# Reading a nanobody interface on VapC9

We begin with a 117-residue nanobody whose three CDR loops rest against a mostly helical face of its target, ribonuclease VapC9 from Archaeoglobus fulgidus. Every structure and every effect on binding here is computed by a predictive model, not measured.

The target sequence: MEADRGRNNKVRCAVVDTNVLMYVYLNKADVVGQLREFGFSRFLITASVKRELEKLEMSLRGKEKVAARFALKLLEHFEVVETESEGDPSLIEAAEKYGCILITNDKELKRKAKQRGIPVGYLKEDKRVFVELLD

The starting nanobody: QLQLVESGGGLVQAGGSMRLSCAASGSIIDDVMGWHRQAPGKQRELVAAILDDAASYDDSVKGRFTISRDNTKNTVYLQMNSLKVEDTAVYYCARLNLFNIDAVDYWGQGTQVTVSS

Folding the sequences together gives this model.
């Protein structure tokens, strides 16, 4: 019954690669809203990747700088988690630790996540969120 | 409820300059603010946006328009230089939705800018 499924489901979470969040500004992609429609209501980022975005934003110009500022502002609504690893590996570490889906357009990162049994999603055409089901 | 009131519009000759103001009824310091315009028979379009000190512009106005803000007055400005007849439109101040910039949280009432040749 639907009621039993609802009572047994945990709140679903997503670790979102900051490059995906930049498309909120760059391509008007409603990333968080689409993820909520898929049932994800907790959003995580690693402290390592957030720091990397902060440093990157300082060196950017034009539309990319604004996009990075948007992404950083969006991250104020995310849970920031600590990891032992840094950079892209930290996103996989966090997704595995907290049982989250990983949202990224990076083909290598998606491949590595799948190898560890982490569900993945991405932006198709830099706008529409797709979630890949694990077999 | 945030209210946005535009002023400064009017009639100006091509090549001229004009400054629009947008007074907000509350603090906008943490907000994404923008200016849209709607020319006769056209869809409303985003012209400029500002978050903190970072500004973005539509290609049609880049180099001619400057968006700025004065947080102590809760006011957003649009300085328009080298005005062209095609800049004729109703200009709207807006607070943009952070999660979906196609969605506007609050619109102003608009101010008419008419550029004569």
């Amino acid at each position: 019954m639907e009621a039993d499924r609802g009572r047994n489901n945990k709140v679903r979470c997503a670790v979102v690669d900051t490059n995906v969040l930049m498309y909120v500004y760059l391509n008007k992609a409603d990333v968080v809203g689409q993820l909520r429609e898929f049932g994800f209501s907790r959003f995580l980022i690693t402290a390592s990747v957030k720091r990397e975005l902060e440093k990157l934003e300082m060196s950017l110009r034009g539309k990319e700088k604004v996009a990075a500022r948007f992404a950083l502002k969006l991250l104020e609504h995310f849970e920031v988690v600590e990891t032992e690893s840094e950079g892209d590996p930290s996103l996989i570490e966090a997704a595995e630790k907290y049982g989250c889906i990983l949202i990224t357009n990076d083909k290598e990162l998606k491949r590595k996540a799948k190898q560890r049994g982490i569900p993945v999603g991405y932006l198709k055409e830099d706008k529409r969120v797709f979630v890949e089901l694990l077999d | 409820q945030l209210q946005l009131v535009e002023s400064g519009g009017g009639l100006v000759q091509a090549g001229g300059s004009m400054r629009l103001s947008c007074a907000a009824s509350g603090s906008i310091i943490d907000d994404v603010m923008g200016w849209h315009r709607q020319a006769p028979g056209k869809q409303r379009e985003l012209v400029a946006a500002i978050l903190d000190d970072a500004a973005s512009y539509d290609d049609s106005v880049k180099g001619r328009f400057t968006i700025s803000r004065d947080n102590t007055k809760n006011t957003v400005y649009l300085q328009m230089n080298s005005l062209k007849v095609e800049d004729t439109a109703v200009y709207y101040c807006a607070r943009l939705n952070l999660f979906n910039i196609d969605a506007v949280d609050y619109w102003g009432q608009g101010t008419q800018v008419t550029v004569s040749s």

In CDR1, binder D30 forms a salt bridge with target K73, and binder V32 touches target F70. CDR2 lies across target Y25, V66, R69 and F70. CDR3 sets L98, F99 and I101 against a surface that includes target F70 and L74, while binder D102 pairs with target K28. Each step changes the working design, meaning the best one so far.

## CDR2 and the tip of CDR3

We first try L51->D/D53->Q/F99->L. If tested, it should come out far behind the working design. Beforehand, binder L51 lies against target R69 and F70, binder D53 pairs with that arginine, and binder F99 meets target V32, L74 and H77. Afterwards the nanobody cannot be placed reliably, and this step alone cannot divide the blame.

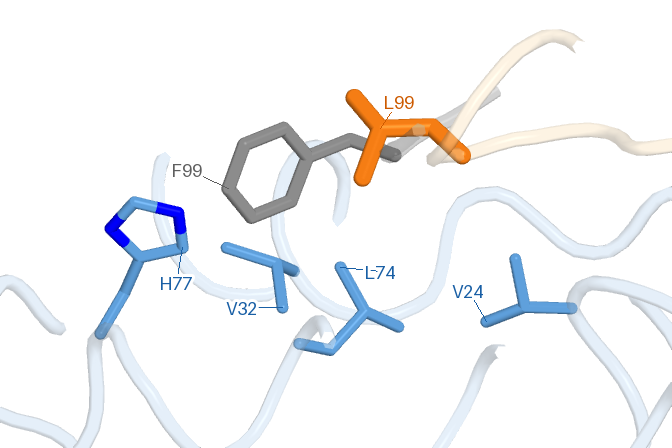
F99->L, with the old side chain in gray, the new one in orange, and target V24, V32, L74 and H77 in blue. Throughout, dashed lines are the polar contacts of just the one model drawn; the text counts only contacts that most of the models share.

Next is F99->N, which one would expect to bind more weakly than the working design. Where the ring rests against target V32, L74 and H77, the small polar amide only grazes its surroundings, and binder L51 also loses target F70. Lost nonpolar packing is the likely cost.

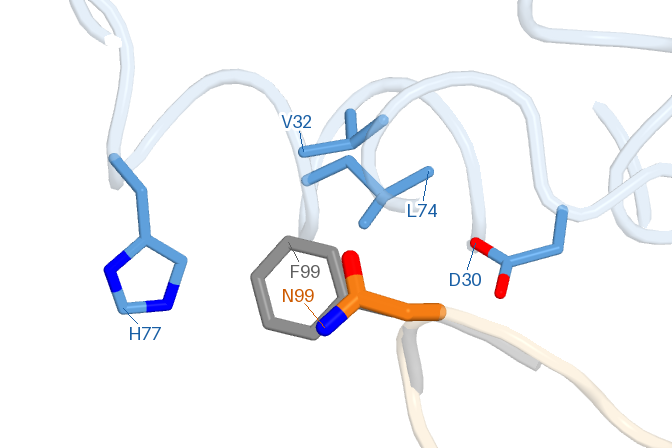
F99->N beside target D30, V32, L74 and H77.

With F99->L alone, interaction with the target is predicted to be strongly disfavoured. The ring's contacts give way to an uncertain placement, so this substitution could by itself account for the first step. The site seems to want phenylalanine's size and flat shape, though the contacts don't explain why leucine fares worse than asparagine.

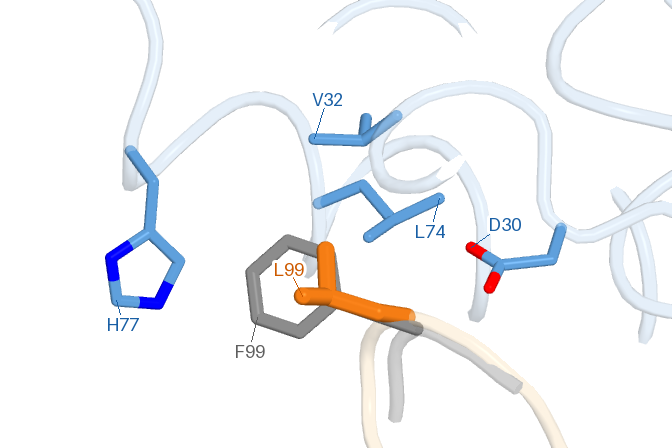
F99->L beside target D30, V32, L74 and H77.

One residue along, the computed outcome of N100->K is a less stable complex. Both side chains touch target D30, but lysine makes no salt bridge with it. Elsewhere, binder L51 loses target F70 while other contacts form, leaving no clear cause. An opposite charge nearby evidently doesn't guarantee a gain.

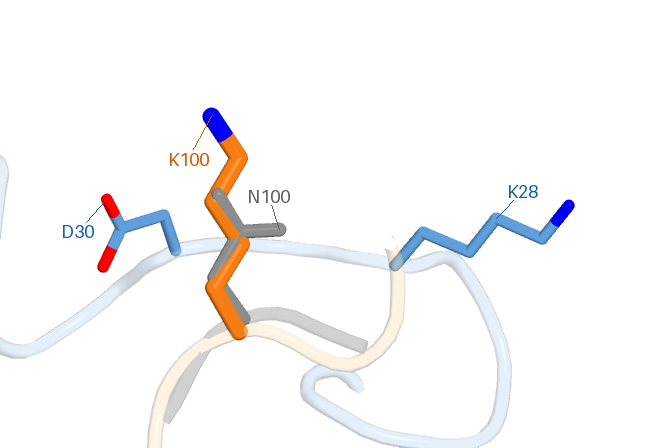
N100->K near target K28 and D30.

## CDR1 and the flanks of CDR3

Now take D30->E in the binder: predicted affinity is about maintained. The salt bridge to target K73 survives and a backbone hydrogen bond joins it, but the longer acid comes close to target E76. Attraction and repulsion may cancel, and we keep the aspartate.

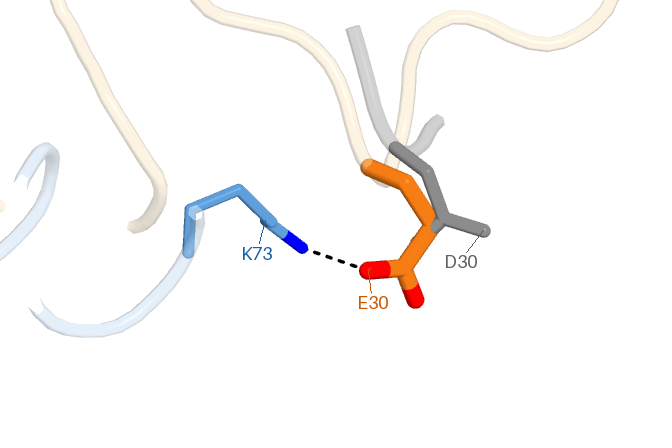
Binder D30->E with target K73.

Put L98->Y to the test, and it should fall far behind the working design. Leucine fits among target F70, K73 and L74, whereas tyrosine leaves us without a dependable model of the complex. Perhaps a rigid ring with a hydroxyl is too much for that space.

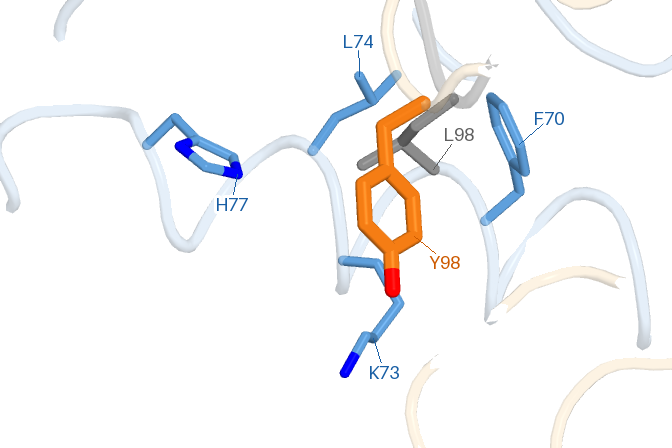
L98->Y with target F70, K73, L74 and H77.

For I101->L, we would expect slightly weaker binding. Leucine keeps isoleucine's contacts with target Y25, K28 and F70 and adds target V24, while binder D102 gains a salt bridge to target K127. These contacts don't explain the small loss. Our working design is still the starting one.

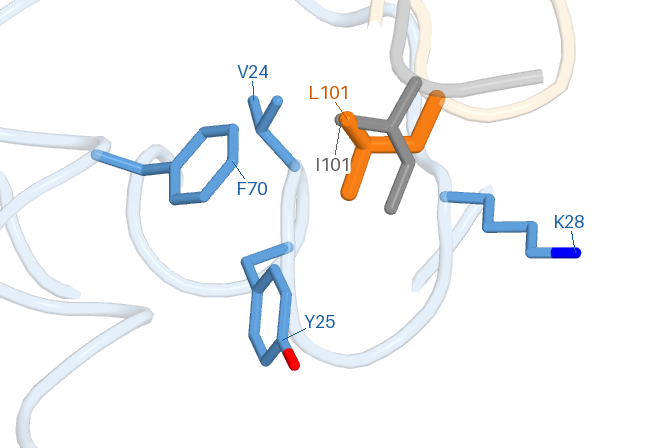
I101->L among target V24, Y25, K28 and F70.

## The polar rim and the base of CDR3

Under S56->D/D102->E/A103->E, the modelled interaction is favoured. Binder D56 keeps serine's hydrogen bond to target Y25 and its packing against target Y25 and V66, and now reaches target K63. Binder E102 still touches target K28, but the salt bridge moves to target K127. Binder position 103 has no lasting contact either way, and binder L51 loses target F70. Acids plausibly suit this lysine-rich rim, though this step cannot single one out. We carry all three forward.

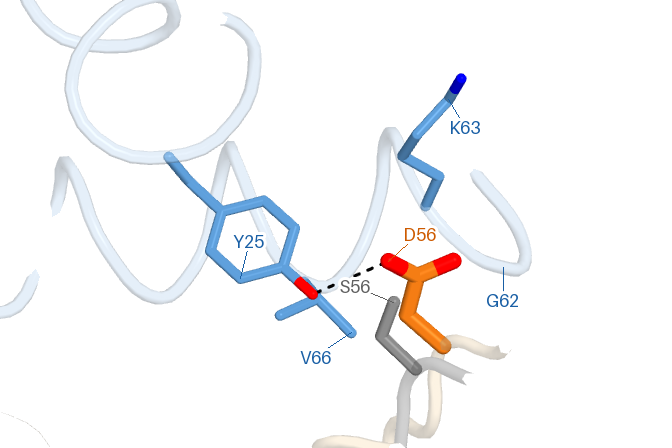
S56->D with target Y25, G62, K63 and V66.

The predicted outcome of L96->I is a complex of much the same stability. Neither isomer makes sustained contact with the target, which probably explains the indifference. Leucine stays.

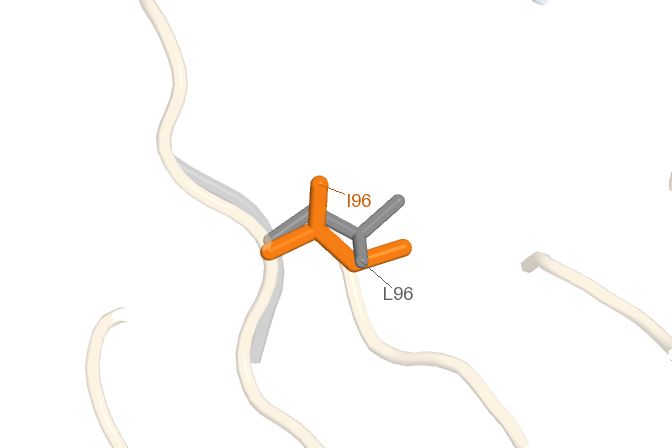
L96->I, with no target residue near enough to draw.

## Around target Y25 and F70

We turn to V32->M in the binder, and predicted affinity improves. Valine reaches only target F70, while the longer, flexible methionine also reaches target Y25. CDR2 gains contacts too: binder L51 with target F70, binder D52 with target R69, and binder A54 with target V66. The benefit may come from the side chain or from how the neighbouring loop settles. M32 joins the working design.

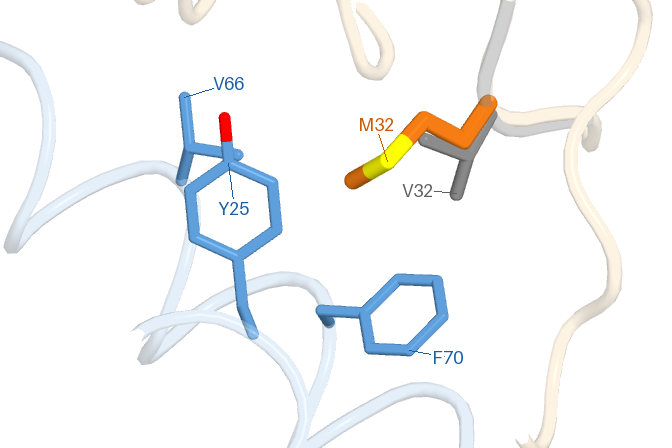
Binder V32->M with target Y25, V66 and F70.

If we test A54->Q/L98->K/I101->D, it should trail the working design by a wide margin. Binder A54 sits against target K65, V66 and R69, while binder L98 and I101 both lean on target F70. After the substitutions, no trustworthy arrangement emerges. Burying two charges on a largely nonpolar surface could be costly, but their effects are not separated from the glutamine's. We keep none of them.

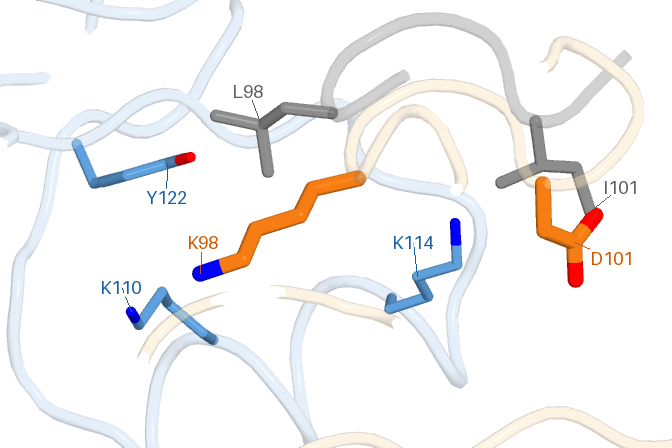
L98->K/I101->D, with the old binder laid onto the new pose and target K110, K114 and Y122 drawn.

What about D56->S? One would expect much weaker binding than with the working design. Serine retains the hydrogen bond to target Y25 but loses target K63. Further away, binder D30 loses its salt bridge to target K73, and binder A54 leaves target R69. This isolates a contribution from the aspartate, perhaps through attraction to the nearby lysine, and we retain it.

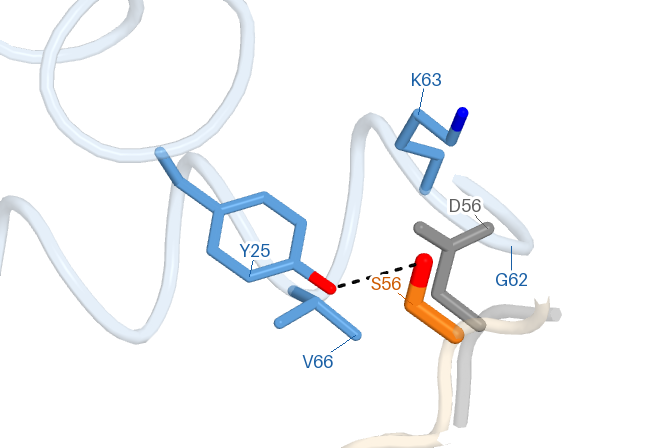
D56->S with target Y25, G62, K63 and V66.

With L51->I, the interaction should be essentially unaffected. Both residues touch target R69 and F70 and make a backbone hydrogen bond with that arginine. Isoleucine exchanges target K73 for target V66, apparently an even trade, so we stay with leucine.

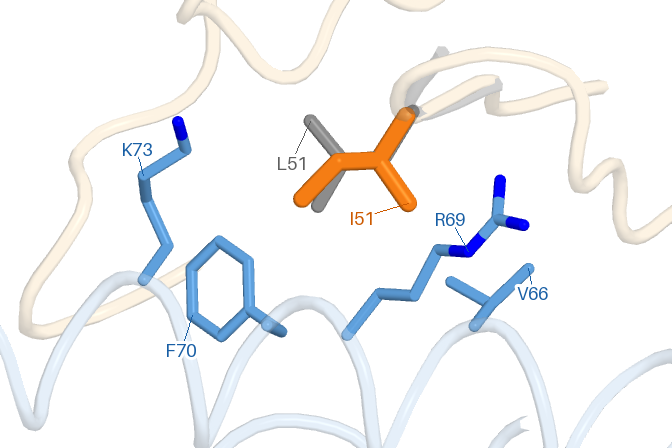
L51->I beside target V66, R69, F70 and K73.

The computed outcome of M32->P is a far more stable complex. Proline keeps target F70 and gives up target Y25, which binder A49 now touches, while binder L98 loses target H77. Contacts alone hardly explain so large a gain. Since methionine and proline both improve on valine, length is unlikely to be the rule. Each may help the loops settle, proline by restricting the backbone. We adopt P32.

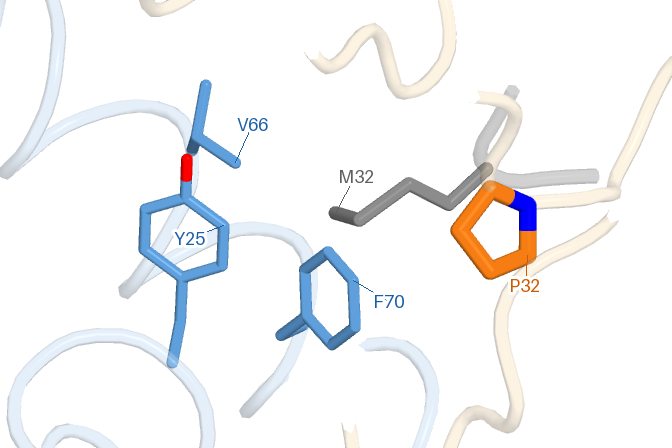
M32->P with target Y25, V66 and F70.

On this background we try D56->S, and predicted affinity worsens. Serine keeps its hydrogen bond and its contacts with target Y25, K63 and V66, but loses target G62. Binder D30 trades its salt bridge with target K73 for a backbone hydrogen bond. Merely touching target K63 therefore seems insufficient, and the charge may help position the whole nanobody. Aspartate stays.

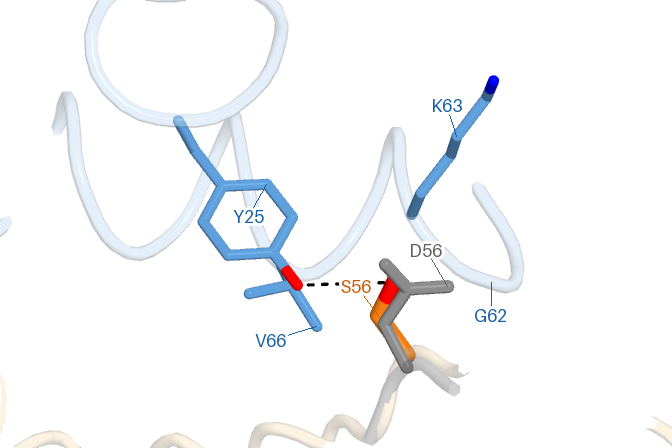
D56->S near target Y25, G62, K63 and V66.

## The interface as a whole

The best design overall carries V32->P/S56->D/D102->E/A103->E. It is predicted to bind far better than the start, with a confidently modelled interface.

Its sequence: QLQLVESGGGLVQAGGSMRLSCAASGSIIDDPMGWHRQAPGKQRELVAAILDDAADYDDSVKGRFTISRDNTKNTVYLQMNSLKVEDTAVYYCARLNLFNIEEVDYWGQGTQVTVSS

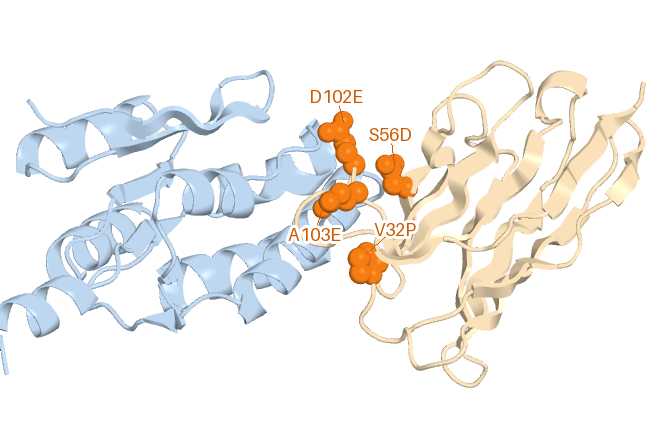
The final complex, with the target in pale blue, the binder in pale orange, and side chains that differ from the start as orange spheres.

So what does VapC9 want? The predictions favour a nonpolar centre with closely matched shapes: binder L98 and I101 around target F70, and binder F99 against target V32, L74 and H77. Proline is the best residue tried at binder position 32, while position 51 accepts leucine or isoleucine.

Around that centre, they favour acids facing the target's basic residues. Binder D56, beside target Y25 and K63, has the clearest support. Either acid serves at binder position 30, opposite target K73. Binder D52 and D53 pair with target R69, and binder E102 with target K127, though their individual worth is untested.

The predictions argue against leucine or asparagine at binder position 99, tyrosine at 98, lysine at 100 and serine at 56, and they suggest caution about putting charges into the nonpolar centre.